Scientist: The target is a minor tail protein from an unclassified Caudoviricetes phage, possibly just one domain of it: MRQYARGYLAFCVKVGSHFKELLEEKGALREYNAETGADLGYLEAGSYGNQELFITTYCESAEPLEPKPVDVADFTEERMAVWRGQIQRFLRQAEIPPVNAIGFRIIADLDN

The starting binder is a nanobody, numbered sequentially along its chain: EVQLVESGGGLVQAGGSLRLSCVASGINFETNLLAWYRQPPGNERDWVATIKGGRTDYADSVKGRFTVSRDNAKNTLYLQMNSLEPEDTATYYCWDNKTWIWGQGTLVTVSS

Computed backbone of the complex, before any changes:
Amino acid sequence: MRQYARGYLAFCVKVGSHFKELLEEKGALREYNAETGADLGYLEAGSYGNQELFITTYCESAEPLEPKPVDVADFTEERMAVWRGQIQRFLRQAEIPPVNAIGFRIIADLDN
Amino acid sequence: EVQLVESGGGLVQAGGSLRLSCVASGINFETNLLAWYRQPPGNERDWVATIKGGRTDYADSVKGRFTVSRDNAKNTLYLQMNSLEPEDTATYYCWDNKTWIWGQGTLVTVSS
Repeated sequence: MRQYARGYLAFCVKVGSHFKELLEEKGALREYNAETGADLGYLEAGSYGNQELFITTYCESAEPLEPKPVDVADFTEERMAVWRGQIQRFLRQAEIPPVNAIGFRIIADLDN
Repeated sequence: EVQLVESGGGLVQAGGSLRLSCVASGINFETNLLAWYRQPPGNERDWVATIKGGRTDYADSVKGRFTVSRDNAKNTLYLQMNSLEPEDTATYYCWDNKTWIWGQGTLVTVSS
């Protein structure tokens, strides 16, 4: 049987998985993005029974055998500072504690 | 001006207990979302527990063993750690959501 797999490169922060319902409510991320001009999203990744939840700005994905080019020159200090500020402001307003540092991560996702 | 100072760390045998304290100045403990984090040697900081008002929340790895509490009159946040395990070895930090301020940390070492 084929397994689903996807890799991500994301500028993000991990949050408790129990916040998924809050993030999926139309108001939290949608309202923040409309108010600020940000484009925050979320990513749920892992395997069944062990899902992790991330709040993202930049997020790119690839499936097996479909590599995607990434131009690292596009990740300027100015852009990353904006992304960090957007995530931090959202977390502060929504009262969501970050689990780890805000920054780039490579994230693997396996749907079994 | 705004300051968080952790204390109470030390060396303890597995199965033992410690109580950590975080004393704050310039922060309104009664209304703020406050948290404990820990950073194991060679790893990223990781979330442990959160308190706001009378509501508490815990990482799965510490549920049932750790209890967060506060004393608003003393402007002090506590973390009671019971049934300590070697994997609880870390520098523990307190954190305030509104100011995004961290303390300097207190080291907990759990020997087997």

Where do they meet?

Colleague: Mainly along a target loop running from E95 to I102, and the helix before it. The structures are computer models, and each verdict on binding is likewise calculated, with nothing measured.

In the binder's framework, Y37 and W47 lie against target P98 and V99 and hydrogen-bond to their backbone, while E44 pairs with target R105. Binder L33 in CDR1 and K52 in CDR2 meet target E95, the lysine through a salt bridge, and binder D57 hydrogen-bonds to target H18. In CDR3, W95 rests on target P97 and P98, N97 hydrogen-bonds to the backbone of target R92, and W100 covers target Q88, L91, R92 and P98.

Scientist: Does T50D make this binder stickier to the target?

Colleague: Yes, it is predicted to be stickier, so this variant becomes the parent. The CDR2 residue only grazes target P97 as either threonine or aspartate, so the contacts don't explain the gain.

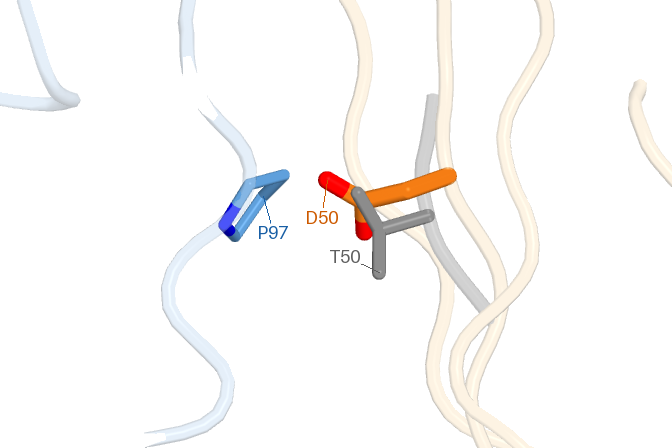
T50D beside target P97, with the old side chain gray, the new one orange and target residues blue. Dashes in these pictures mark polar contacts in a single prediction; the discussion ignores those that don't recur across predictions.

Scientist: Can you help me understand how L33P, K52D and N97V affect recognition?

Colleague: Predicted recognition suffers badly, and the model cannot place the variant reliably. In the parent, L33 rests on target E95 and P97. Proline constrains the backbone, aspartate puts an acid where lysine paired with target E95, and valine lacks asparagine's hydrogen-bonding amide. Any of these could be responsible.

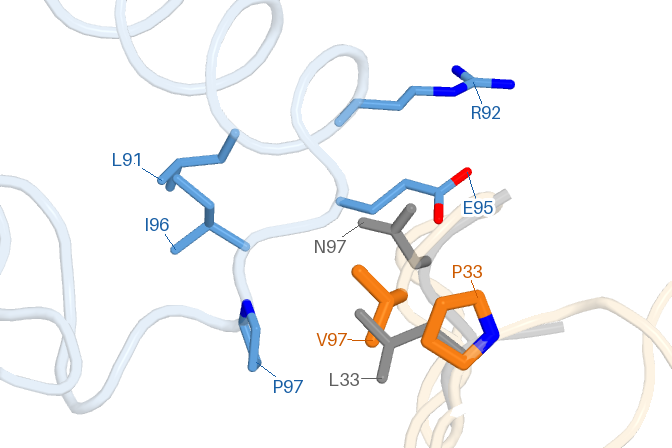
N97V and L33P near target R92, E95 and P97.

Scientist: After D50S, K52Q and N97F, how well does it bind?

Colleague: Much less well than the parent, the prediction says. Phenylalanine lies against target E95, I96 and P97, but the hydrogen bond to target R92 goes, and neither S50 nor Q52 holds a contact. Binder L33 also leaves target E95, and Y37 stops resting on target P98. Losing the salt bridge plausibly contributes.

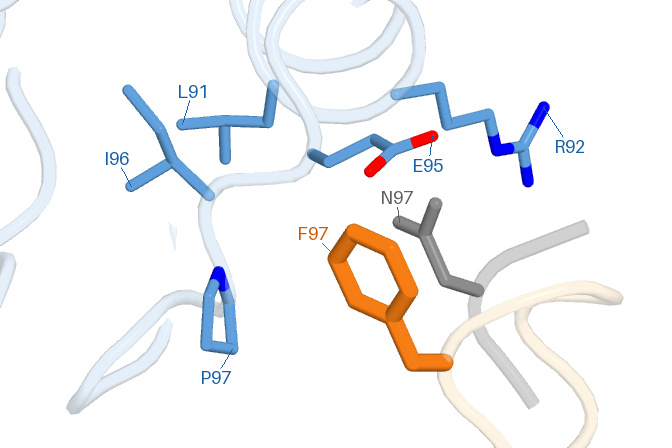
N97F beside target E95, I96 and P97.

Scientist: Would it bind better or worse after L33R, N97S and W100K?

Colleague: Far worse, by prediction, with no dependable bound arrangement. Two positive side chains replace hydrophobic ones, including the broad ring covering the target helix, and serine shortens the residue that reached target R92. Their effects can't be separated.

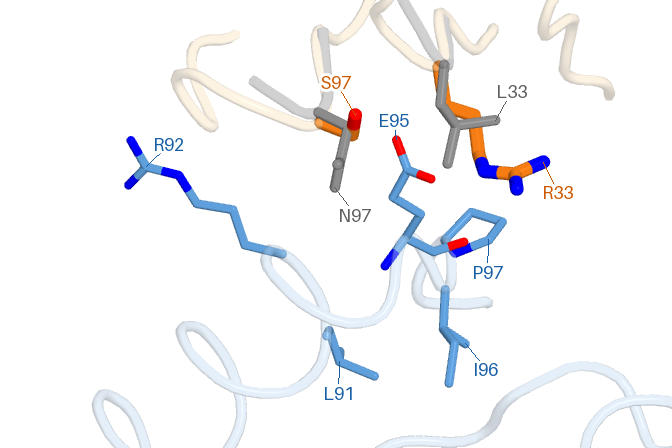
L33R and N97S laid onto the parent's pose, near target R92, E95 and P97.

Scientist: Briefly, L33I and binding?

Colleague: It greatly impairs predicted binding, leaving the binder's placement uncertain. Isoleucine is as large and hydrophobic as leucine but branches nearer the backbone, which suggests that shape matters against target E95 and P97.

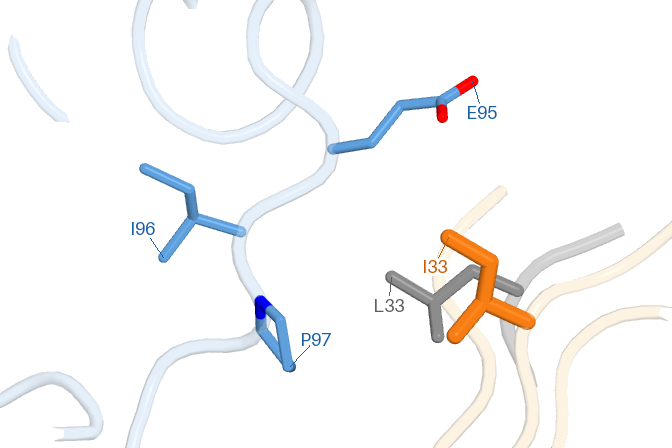
L33I near target E95, I96 and P97.

Scientist: Is L33M likely to be harmful?

Colleague: Yes, it is expected to be very harmful, and no trustworthy complex emerges. Methionine is hydrophobic too, but longer and unbranched, so leucine's particular fit seems to count.

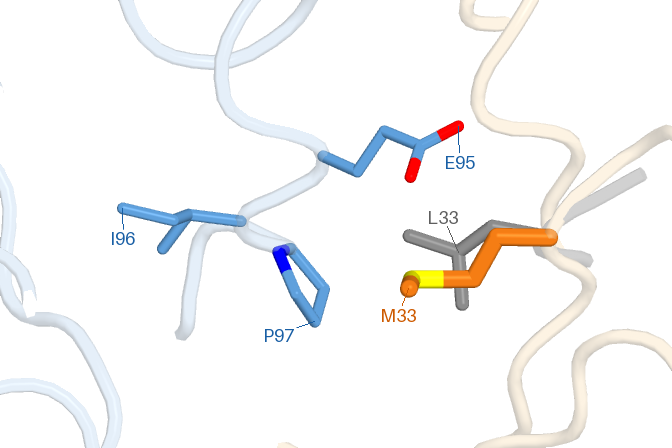
L33M near target E95, I96 and P97.

Scientist: Do L33Y and N97G make it stickier?

Colleague: No, far less sticky in the model, which finds no convincing way to dock it. Tyrosine may crowd target E95 and P97, while glycine removes the side chain that bonded to target R92.

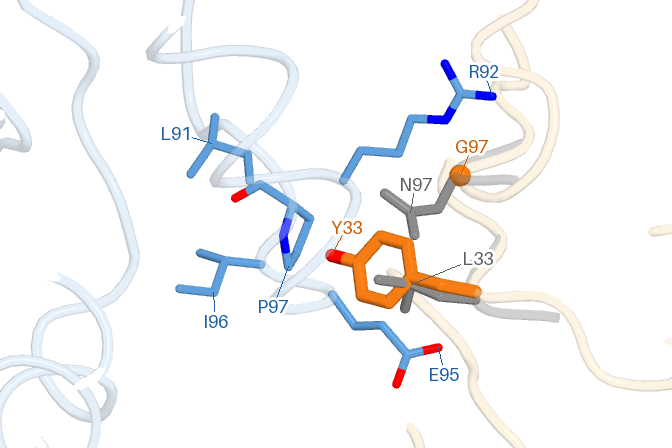
L33Y and N97G overlaid on the parent's pose, near target R92, E95 and P97.

Scientist: What does N97E do to recognition?

Colleague: Computed recognition suffers severely, and the binding geometry is unresolved. Asparagine can donate a hydrogen bond to the backbone of target R92, whereas charged glutamate cannot, and it may also repel target E95.

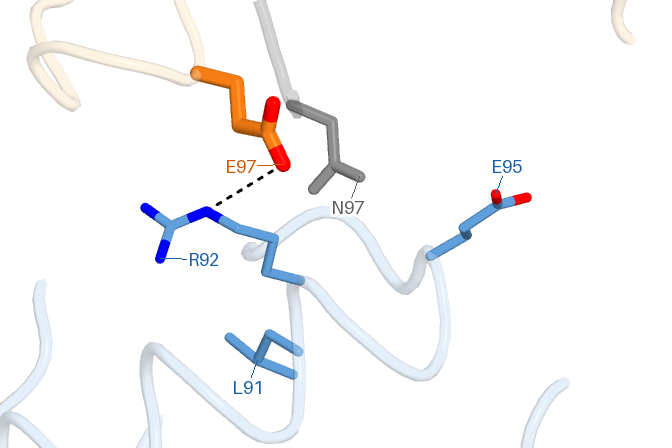
N97E near target L91, R92 and E95.

Scientist: After R55K and T99D, how well does it bind?

Colleague: Better, according to the prediction, and both changes enter the parent. Binder position 55 in CDR2 makes no lasting contact either way. In CDR3, T99 had none, while D99 brushes target R92. Charge attraction could help, though neither change appears alone.

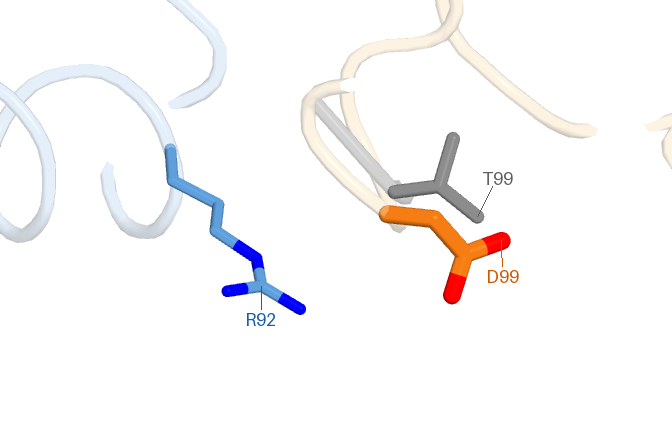
T99D beside target R92.

Scientist: Would it bind better or worse after N32E, G54D and N97L?

Colleague: Better, as modelled, and all three carry forward. Binder positions 32 in CDR1 and 54 in CDR2 have no stable contact before or after. Leucine gives up asparagine's hydrogen bond but still lies against target R92 and adds target E95, perhaps using the nonpolar stems of those charged residues. Binder L33 loses target E95, and D57 regains its bond to target H18, which had lapsed. No single change can take the credit.

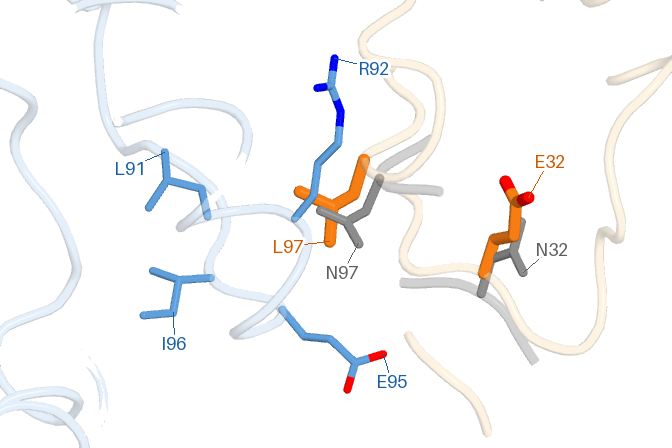
N97L and N32E, with target L91, R92, E95 and I96.

Scientist: In short, L97D and binding?

Colleague: It sharply impairs predicted binding, and the model can't settle on a complex. Aspartate branches like leucine but replaces a nonpolar contact with a negative charge near target E95. As with glutamate, an acid seems unwelcome.

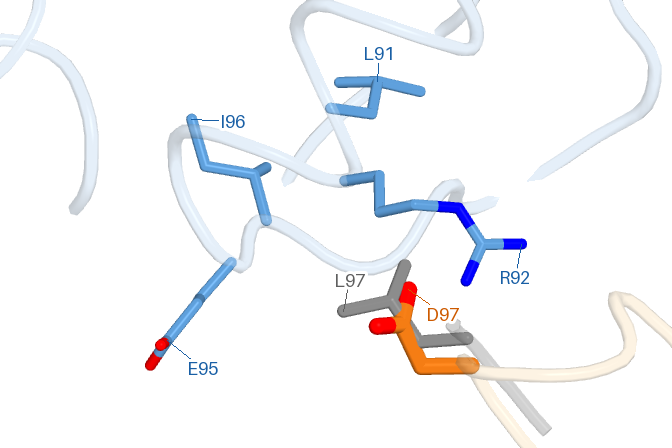
L97D near target L91, R92 and E95.

Scientist: Are L97R and D99S likely to be harmful?

Colleague: Yes, very harmful by the calculation, with no reliable placement. Arginine might pair with target E95, but it also brings bulk and positive charge toward target R92, just as serine removes the acid brushing that residue.

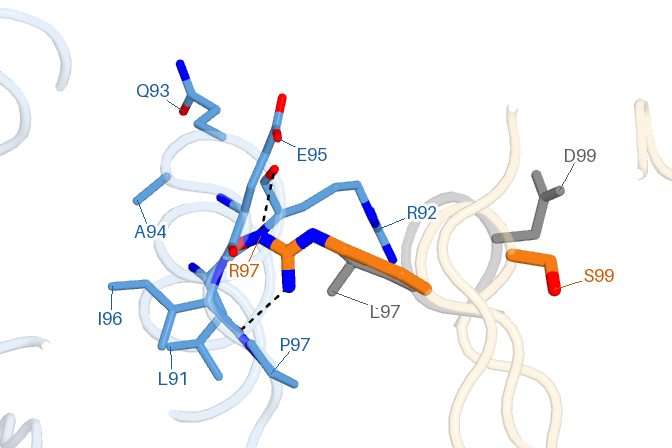
L97R and D99S near target R92, E95 and P97.

Scientist: Do K52Q, L97H and W100R make it stickier?

Colleague: No, it is predicted to be much less sticky, and where it would sit is unclear. The changes remove the charge pairing with target E95, the leucine against target R92 and E95, and the tryptophan, which in this parent also reaches target I102. Each loss could matter.

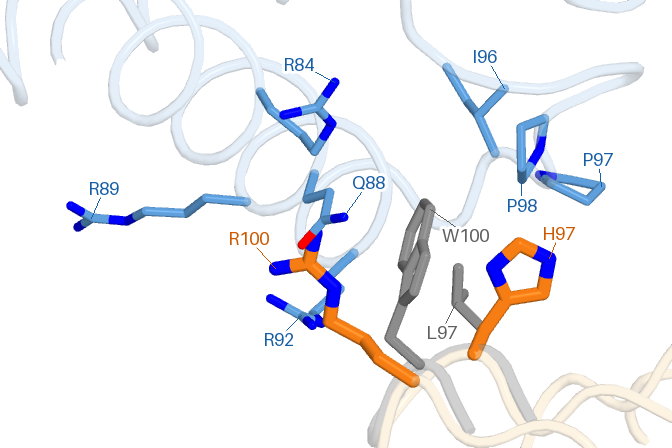
L97H and W100R laid onto the parent's pose, near target Q88, R92 and P98.

Scientist: How about the effect of K52Y, D57L and L97R on recognition?

Colleague: Recognition is expected to suffer greatly, and no credible docking results. Tyrosine cannot form the salt bridge to target E95, leucine's side chain cannot hydrogen-bond to target H18, and arginine again displaces L97. The blame can't be divided.

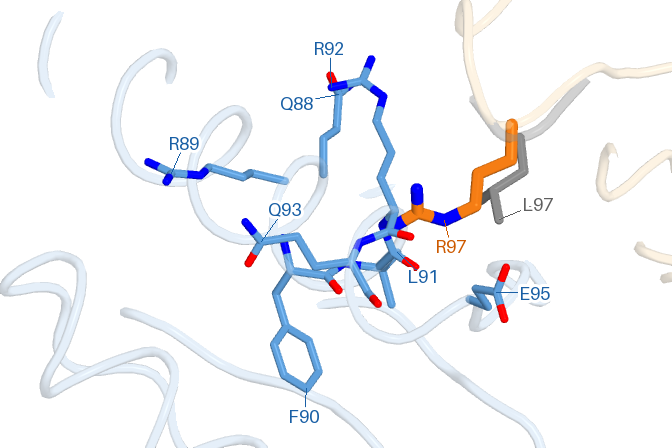
L97R superimposed on the parent's pose, near target L91, R92 and E95.

Scientist: After L33M, D50T and K98E, how well does it bind?

Colleague: Far less well, the model predicts. Methionine meets target E95 where leucine met target P97. Binder position 50 still skims target P97, and position 98 in CDR3 keeps its backbone hydrogen bond to target R92. Binder Y37 gains target V99 and W47 gains target P97, but W95 loses target P97 and L97 loses target E95. The drop fits earlier results, since L33M alone was unfavorable and D50T undoes a gain.

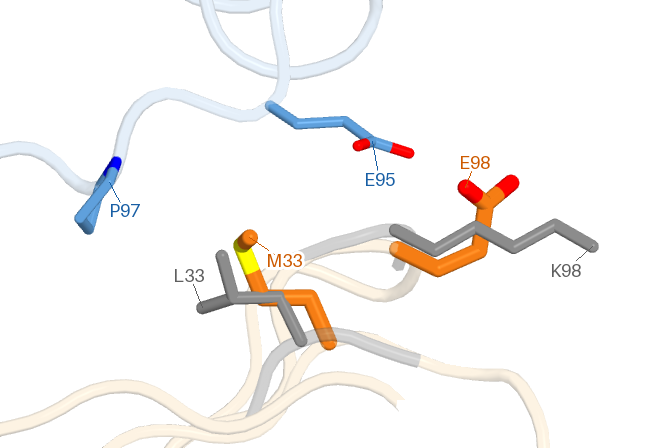
L33M and K98E, with target E95 and P97.

Scientist: Would it bind better or worse after D50G and L97I?

Colleague: Much worse, in the prediction. Glycine loses the faint touch on target P97, while isoleucine keeps leucine's contacts with target R92 and E95. Those contacts hardly explain so large a fall.

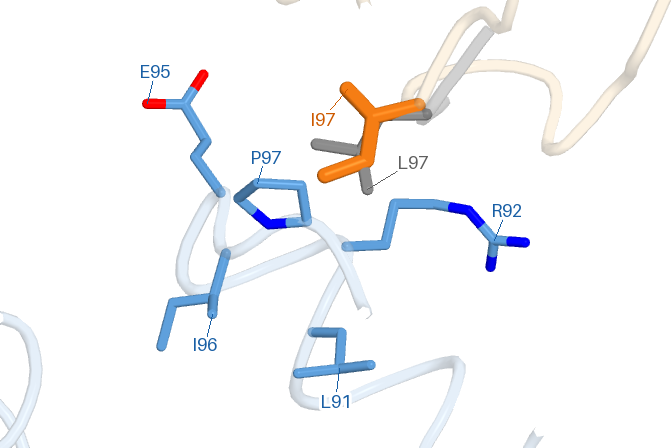
D50G's companion change, L97I, near target R92, E95 and P97.

Scientist: Briefly, L97V and binding?

Colleague: It strongly impairs computed binding. Leucine sat against target R92 and E95, but valine only grazes target L91, R92 and I96. It is probably too short, or branches too near the backbone, to fill that space.

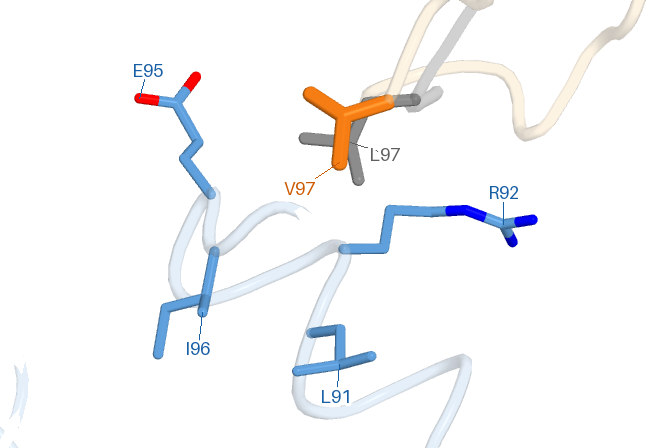
L97V near target L91, R92, E95 and I96.

Scientist: Which design is best overall?

Colleague: The one carrying N32E, T50D, G54D, R55K, N97L and T99D: EVQLVESGGGLVQAGGSLRLSCVASGINFETELLAWYRQPPGNERDWVADIKGDKTDYADSVKGRFTVSRDNAKNTLYLQMNSLEPEDTATYYCWDLKDWIWGQGTLVTVSS

Its predicted binding is far better than the start's, though confidence in the modelled interface is only moderate.

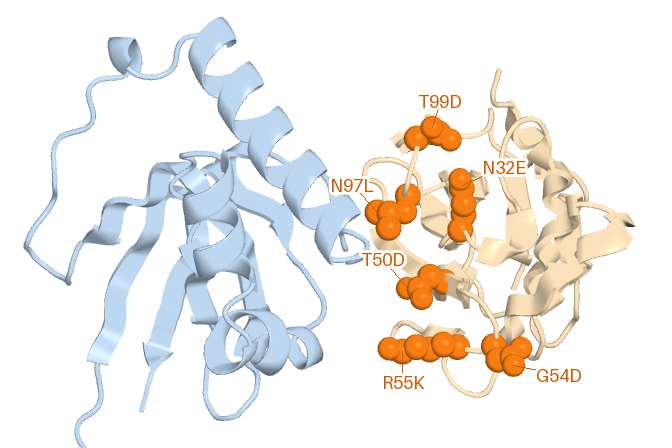
The final complex, with the target pale blue, the binder pale orange and side chains that differ from the start as orange spheres.

Scientist: So what does this target want from a binder?

Colleague: The predictions favor aromatic cover for its proline-rich loop and adjoining helix, supplied by binder Y37, W47, W95 and W100. Around that, binder K52 offers a positive charge to target E95, the acids E44 and D57 meet target R105 and H18, and K98 makes a backbone bond to target R92. These roles rest mainly on modelled contacts, as none of those residues is changed alone.

The clearest preferences are leucine at binder position 33, against target P97, and leucine over valine or aspartate at 97, against target R92 and E95, where asparagine is also tolerated. Aspartate beats threonine at binder position 50, for unclear reasons. Acids at binder positions 32, 54 and 99 accompany gains, without individual credit.

The predictions advise against acids at binder position 97, and against assuming that hydrophobic side chains are interchangeable: isoleucine or methionine at 33, or valine at 97, is each enough for a large expected loss.